# Editing a minibinder against an HMA domain-containing protein

Target, an HMA domain-containing protein from Chitinophagaceae: MKVRHIVCYIMASIAILCCYSCKKTDANREDEIIATGIKEIKLPQQYNWLVVLPGLGCRGCIQEAEAFMKTYVEKPNIMFVLTKVQSMKILEQKVGKTLHDRQNVYIDKQGYFDIPTNNTIYPCIVQLDNGKPVQHQFQSPANGQAFQLLKTKIE

Starting binder: GERRLRRILRRRKRILRRIFRILMRRMRRIMRRMRRLKRIRERIMRKGDRTGEDDKRLERATKMYYRYKDEYHANAVFAILVVNFIKIIELLLA

This is the structural model for those sequences.
């Protein structure tokens, strides 16, 4: 048995372990999905904020996002992305406004913004700089002030 | 001597193969639990009359799903390590 063959297998073993030990964080996965979704929908660069509303998930969190949208859907610098929509009719009744004809409302039928992490059930607020995502956060029980903070930033 | 060393290596290879089978069985169990949790999450999400308790169940099921996903990944890494050690023993025996 030659030592070279053993070294090659040990090196291959180390390489495989390094690849499998490199686990993407949820934040990195979320960053990738958000960036890809922005590219896929060809988001205009005029928007400073992207708000992703899932139609299914944490009801209280979604209600906060719906209340925010009711107040701020007419703001020209915020893009609203509606994903996992159960019924546009019911959503428009809740908001009290027509949503499907607005330039700053995107209905995500393809699921580009269906984020595959444990945060998939929470609304997501994305800060944009020249059309590129800078950071994101979720409205969740552990982060219940996300939309309140956004309100202070859009004035 | 050499015959004794080869017998020791064959025994260790057999032990490692048993460990690999245990890891694969554990990973299959984890995957079944994840599928069950995914079905539970989807069922709750489709309910039109969700309660506050349903929302709590959804959050728990989602957290648990991704916790099992992490556990699955950790077991996969260890299974690959075990396979690589088996390959090294096979080279030593060749």
């Amino acid at each position: 048995m030659k030592v070279r063959h053993i070294v090659c297998y040990i090196m291959a073993s180390i390489a495989i372990l390094c690849c499998y030990s490199c686990k993407k964080t949820d934040a990195n996965r979320e960053d990738e999905i958000i960036a890809t979704g922005i590219k896929e929908i060809k988001l205009p660069q005029q928007y400073n904020w992207l708000v992703v509303l899932p139609g299914l998930g944490c009801r209280g969190c979604i209600q906060e996002a719906e209340a925010f949208m009711k107040t701020y859907v007419e703001k020209p610098n915020i893009m609203f992305v509606l994903t996992k929509v159960q019924s546009m009719k019911i959503l428009e009744q809740k908001v009290g406004k027509t949503l499907h004809d607005r330039q700053n409302v995107y209905i995500d039928k393809q699921g580009y913004f269906d984020i595959p992490t444990n945060n998939t059930i929470y609304p997501c607020i994305v800060q944009l700089d020249n059309g590129k995502p800078v950071q994101h956060q979720f409205q969740s029980p552990a982060n219940g002030q996300a939309f309140q903070l956004l309100k202070t930033k859009i004035e | 001597g050499e015959r004794r060393l080869r017998r020791i290596l064959r025994r260790r290879k057999r032990i490692l193969r048993r460990i690999f089978r245990i890891l694969m069985r554990r990973m299959r169990r984890i995957m079944r639990r994840m599928r069950r949790l995914k079905r539970i999450r989807e069922r709750i999400m489709r309910k039109g009359d969700r309660t506050g308790e349903d929302d709590k169940r959804l959050e728990r099921a989602t957290k648990m799903y991704y916790r099992y996903k992490d556990e699955y990944h950790a077991n996969a890494v260890f299974a690959i390590l075990v396979v690589n050690f088996i390959k090294i023993i096979e080279l030593l025996l060749a």

Every structure and binding outcome here is a computer prediction rather than a measurement.

## L91F+A94L

Q: Does L91F+A94L make this a better or a worse binder?

A: Neither; predicted binding stays comparable. Both edits enlarge hydrophobic side chains at the binder's C-terminal end, but neither design has a reliable position on the target. The starting design remains the parent, the best design so far.

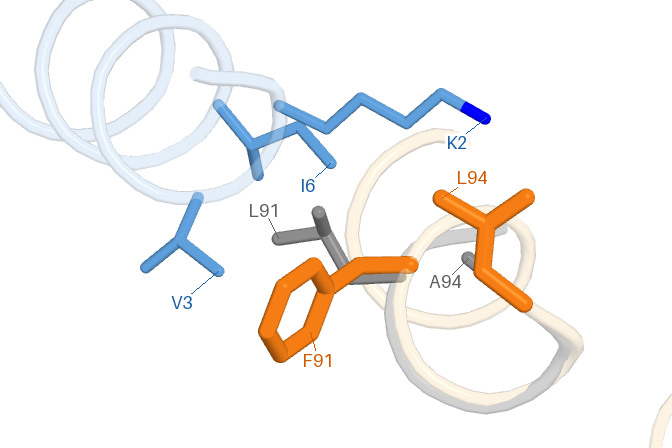
L91F+A94L near target K2, V3 and I6, with old side chains gray, new ones orange and target residues blue. These views use one predicted model apiece and draw its polar contacts as dashes; only those that persist from model to model count as bonds in the text.

## L81I+L91F

Q: Is L81I+L91F positive, negative or null for affinity?

A: Null, by prediction. Moving a side-chain branch and adding an aromatic ring keep both helix 2 positions hydrophobic. The binder's placement is still uncertain, and the parent stays.

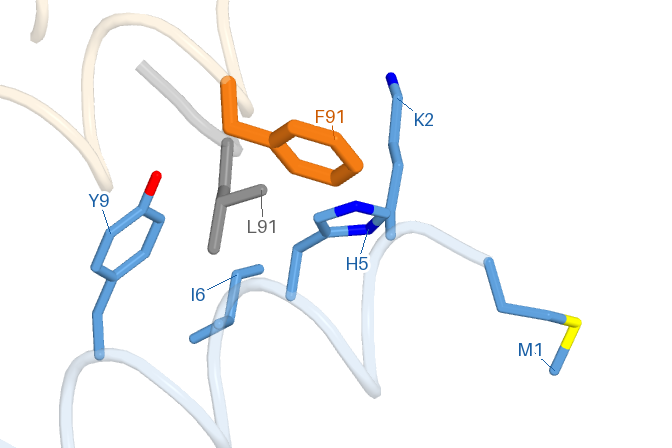
L91F beside target K2, H5, I6 and Y9.

## T62K+Y66T

Q: How would T62K+Y66T change the interaction with the target?

A: It is expected to weaken it, so both edits are dropped. Helix 2 gains a positive charge and loses an aromatic ring, but there are no dependable contacts to explain the decline.

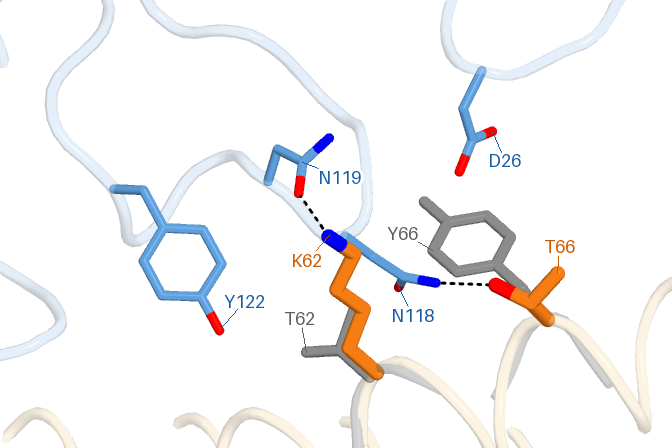
T62K+Y66T with target D26, N118, N119 and Y122.

## M45F+R50L

Q: Would M45F+R50L disrupt binding to the target?

A: No, modelled binding looks undisturbed. A ring at the end of helix 1 and a hydrophobic side chain in the following loop leave the pose unresolved. The parent is kept.

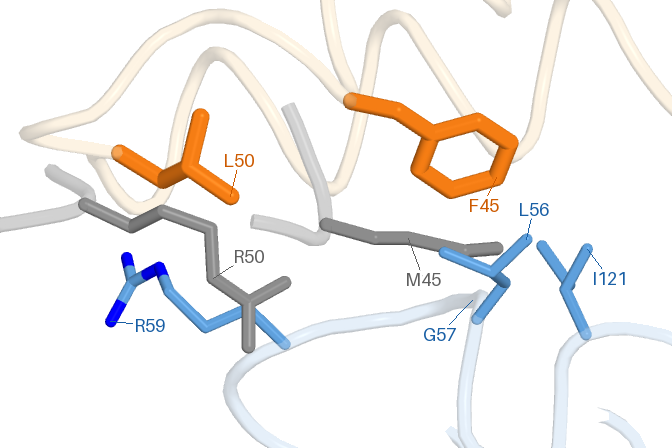
M45F+R50L near target L56, G57, R59 and I121.

## E59R+L92P

Q: Is the binder better or worse with E59R+L92P?

A: Neither, by prediction, and the parent stands. One edit reverses a charge in helix 2, and the other puts helix-breaking proline near its end. Neither design docks convincingly enough to interpret.

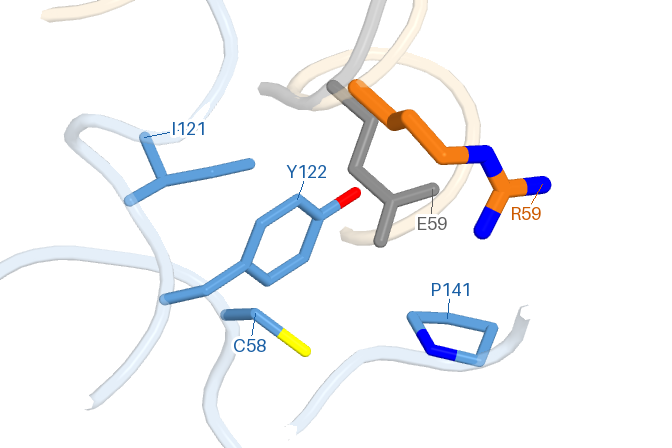
E59R with target C58, I121, Y122 and P141.

## L93G+A94G

Q: Would you rate L93G+A94G positive, negative or null for affinity?

A: The prediction is null. Glycines strip the side chains from the binder's tip and should loosen it. No clear binding mode emerges, and neither edit is retained.

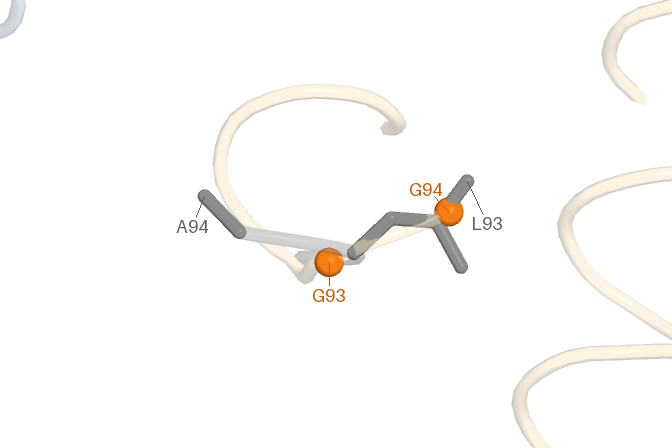
L93G+A94G, with no target residue close enough to draw.

## D70K+F85L

Q: What would D70K+F85L do to the interaction?

A: It is predicted to strengthen it, and this variant becomes the parent. The binder now takes a definite pose, in which K70 on helix 2 forms a salt bridge with target D26. Binder L85 makes no lasting contact.

An aspartate in place of K70 would tend to repel target D26, so the charge reversal is a plausible cause, although neither edit is tested alone.

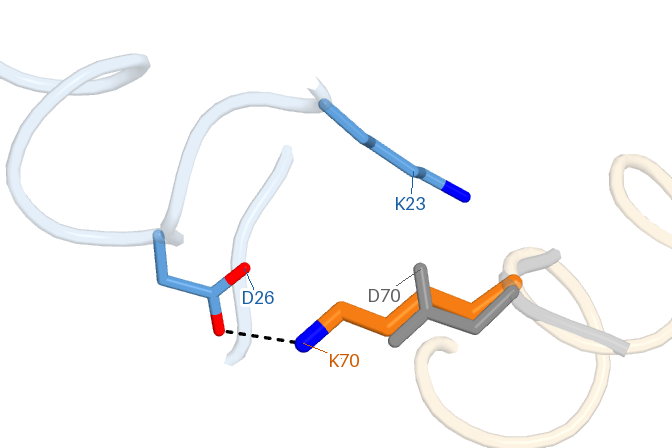
D70K beside target K23 and D26.

## L81V+N84Y

Q: Would L81V+N84Y disrupt binding?

A: Yes, predicted binding weakens, and the parent stays. In the parent's helix 2, L81 rests against target S13, I16 and L17, while N84 touches target Y9 and hydrogen-bonds to S13. The variant loses its defined pose. Valine may be too short for this target helix, or tyrosine too bulky.

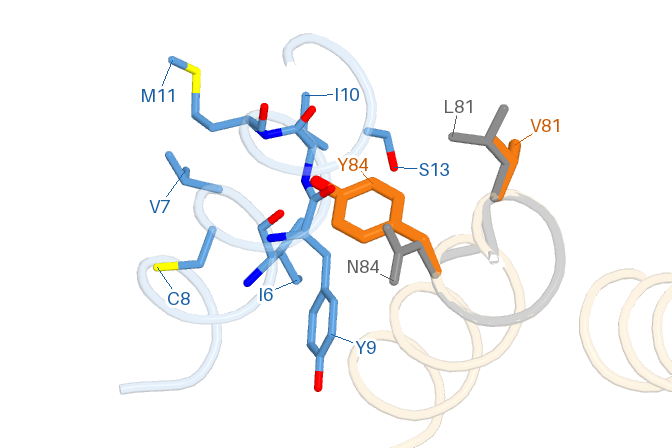
L81V+N84Y near target residues including I6, Y9, I10 and S13.

## R46Y+M64E

Q: Does R46Y+M64E yield a better or a worse binder?

A: A better one, as modelled, and both edits carry forward. In helix 1, R46 has no stable partner, whereas Y46 lies against target L56, a hydrophobic surface suited to a ring. Binder position 64 makes no persistent contact either way.

Elsewhere, binder I80 and L91 gain contacts with target L17 and V3, while binder G48, L81 and N84 lose those with target R59, S13 and Y9, respectively. The ring may help, but its share cannot be separated.

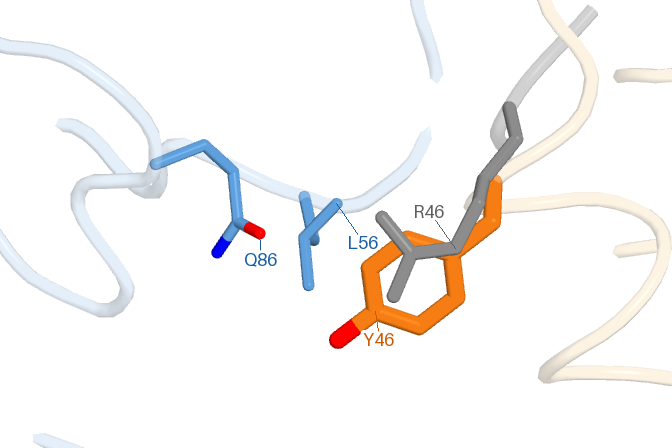
R46Y beside target L56 and Q86.

## D55E+N84H

Q: For affinity, is D55E+N84H positive, negative or null?

A: Positive, by prediction, making this the new parent. In helix 2, H84 keeps asparagine's hydrogen bond to target S13 and adds packing against Y9 and A12. Binder D55 sits against target C58 and R59 and hydrogen-bonds to the backbone of R59 and G60; the longer E55 only grazes C58 and R59.

Binder K47 and G48 also gain backbone hydrogen bonds to target R59. Histidine's polar ring may outweigh a loss at position 55.

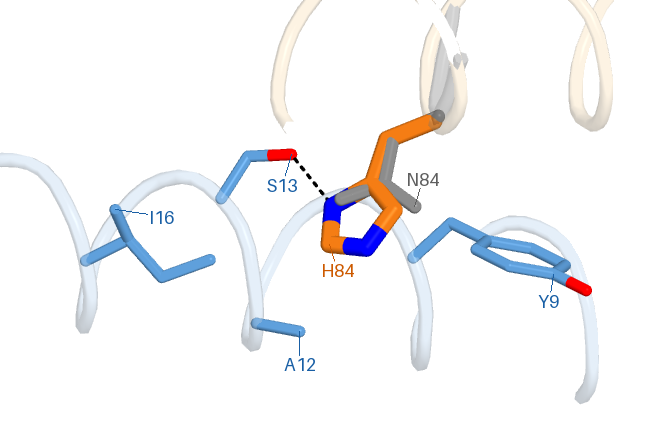
N84H with target Y9, A12, S13 and I16.

## E55W+K87Q

Q: How would E55W+K87Q alter the interaction?

A: It is predicted to weaken it greatly, so the parent remains. Binder E55 brushes target C58 and R59, and binder K87 lies along target Y9; the variant cannot be placed reliably. Tryptophan may crowd its site, while glutamine offers the target's ring less hydrocarbon than lysine does.

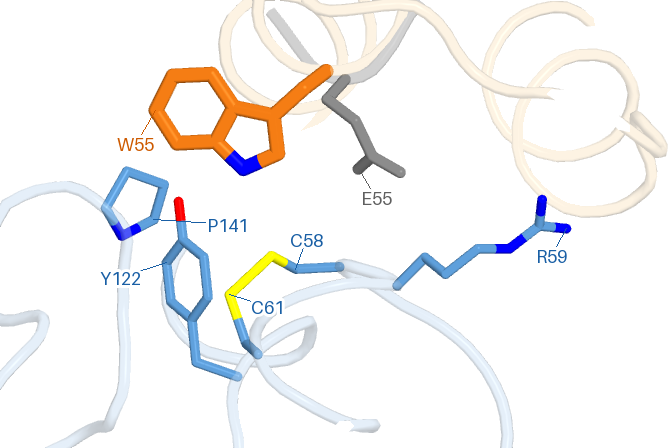
E55W near target C58, R59, C61, Y122 and P141.

## K63T+Y66L

Q: Would K63T+Y66L disturb binding to the target?

A: Yes, modelled binding falls sharply, and the edits are discarded. In the parent's helix 2, K63 contacts target N118, and Y66 covers target P116, T117 and T120. The variant has no settled pose. Its shorter side chains may fail to cover this target loop. Both variants that remove binder Y66 fare worse, though each carries a second edit.

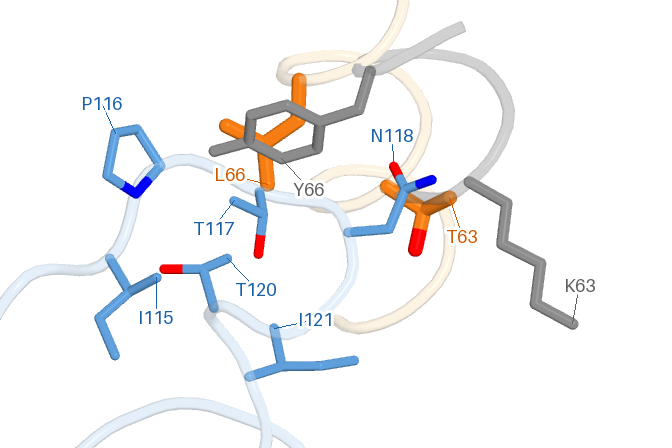
K63T+Y66L with target residues including P116, T117, N118 and T120.

## E59P+H84D

Q: Does E59P+H84D turn this into a better or a worse binder?

A: A worse one, by prediction; the parent is unchanged. Binder E59's hydrogen bond to target Y122 gives way to proline packing against I121, and proline may strain helix 2. Binder D84 still hydrogen-bonds to target S13 but lacks histidine's contacts with Y9 and A12, suggesting that the bond is only part of histidine's value.

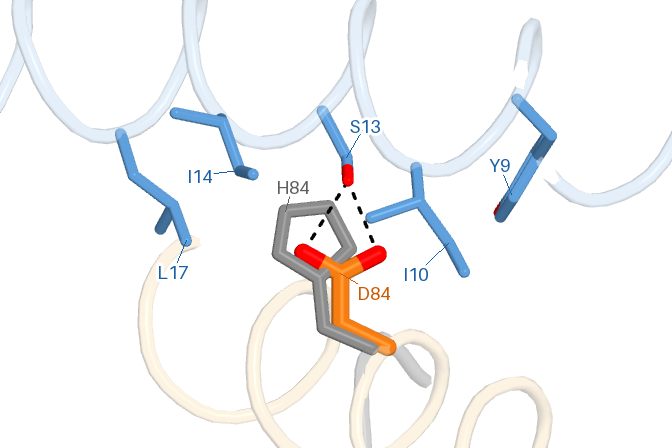
H84D near target Y9, I10, S13, I14 and L17.

## V77E+H84Q

Q: Should V77E+H84Q be rated positive, negative or null for affinity?

A: Negative, as computed, so neither edit stays. In helix 2, V77 presses against target Y20, whereas E77 only skims I16 and Y20. Binder Q84 loses the hydrogen bond to target S13 and makes only glancing contacts. A charge beside hydrophobic residues and the loss of a ring could each contribute.

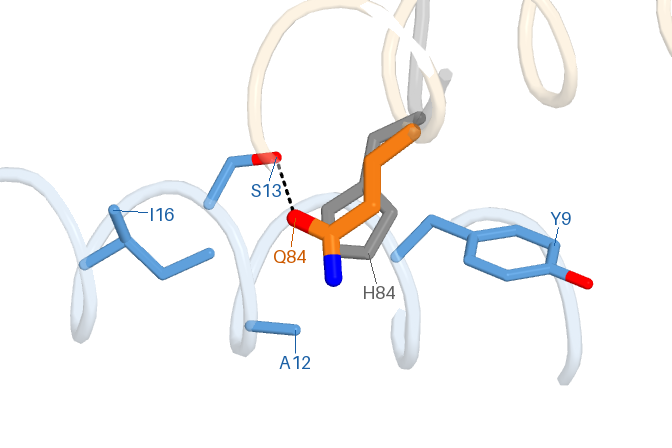
H84Q with target Y9, A12, S13 and I16.

## Y46R+R50Q

Q: How would Y46R+R50Q affect the interaction?

A: Little change is predicted, and the parent holds. Restoring binder R46 gives up tyrosine's packing against target L56 and its hydrogen bond to Q86. In the binder's loop, Q50 keeps the hydrogen bond to target G57's backbone, adds one to R59's backbone, and removes a positive charge beside R59. A loss and a gain may be cancelling.

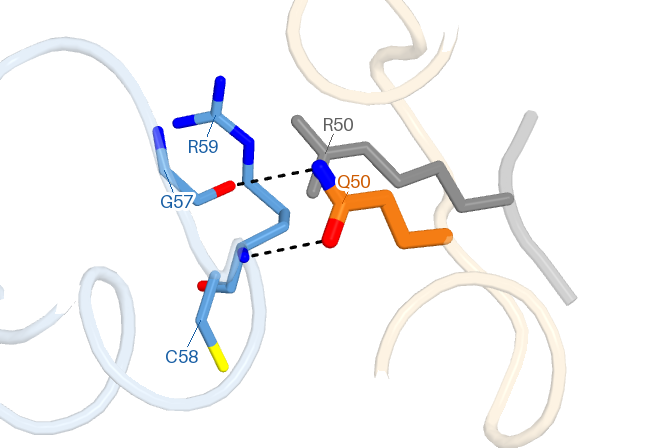
R50Q beside target G57, C58 and R59.

## R50Q+E55D

Q: Would R50Q+E55D disrupt binding?

A: No, it enhances predicted binding, and the variant becomes the parent. Like arginine, binder Q50 hydrogen-bonds to target G57's backbone and rests against R59, but without the like charge. Binder D55 replaces glutamate's light touch with packing against target C58 and R59 and hydrogen bonds to the backbone of R59 and G60.

Reduced repulsion and a closer fit may both help, even though binder K47 and G48 lose their backbone bonds to target R59.

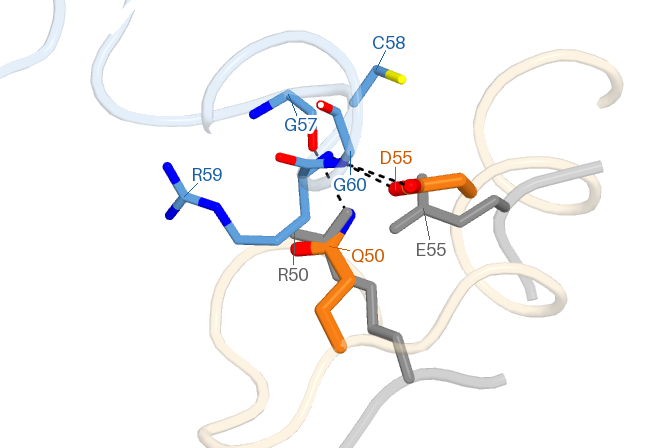
R50Q+E55D with target G57, C58, R59 and G60.

## M45Y+L58F

Q: Is the binder better or worse after M45Y+L58F?

A: Far worse, by prediction, so the parent is kept. M45 in helix 1 and L58 in helix 2 both sit against target G57, and also touch L56 and I121, respectively. The replacement rings leave target G57 and reach K84. The pose shifts, separating binder Y46 from target L56 and binder Q50 from target G57 and R59.

The site may be too tight for both rings. The earlier variant containing M45F is neutral, but its parent has no established pose to lose.

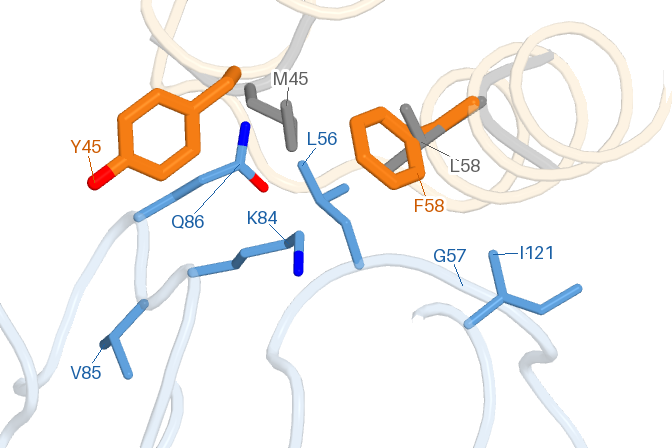
M45Y+L58F near target L56, G57, K84, Q86 and I121.

## R46Y+R50Q+M64E+D70K+N84H+F85L

The best design overall carries these edits and is predicted to bind far better than the start, with a confidently modelled interface.

Final binder: GERRLRRILRRRKRILRRIFRILMRRMRRIMRRMRRLKRIRERIMYKGDQTGEDDKRLERATKEYYRYKKEYHANAVFAILVVHLIKIIELLLA

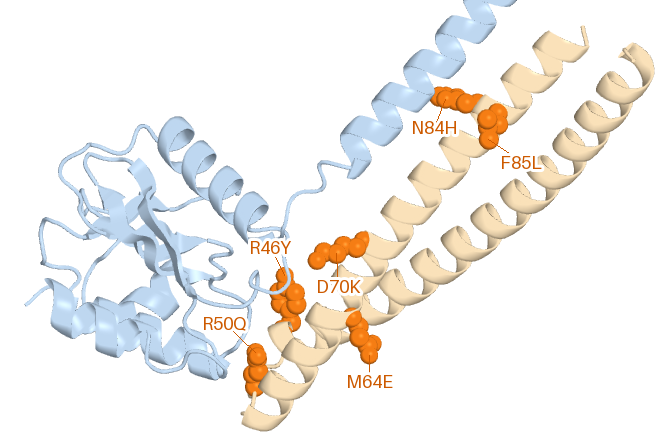
The final complex, with the target pale blue, the binder pale orange and side chains that differ from the start as orange spheres.

Along the target's N-terminal helix, the predictions favor a largely hydrophobic binder face: V77 against target Y20, L81 against I16 and L17, and I88, L91 and L92 around I6 and Y9. Binder H73 and K87 add packing, and position 84 suits histidine, which both packs and hydrogen-bonds.

They also favor a positive charge at binder position 70, facing target D26. Binder T62, K63 and aromatic Y66 cover the target loop from P116 to I121, while binder E59 hydrogen-bonds to target Y122. Around target L56 to G60, the preferred binder has nonaromatic hydrophobic residues at 45 and 58, tyrosine at 46, a neutral polar residue at 50 and a short aspartate at 55.

Because the edits come in pairs, these preferences remain inferences. The predictions argue against rings at binder positions 45 and 58 together, very bulky residues at 55 or 84, proline at 59, a negative charge at 77, and trimming the side chains at 63, 66 or 81.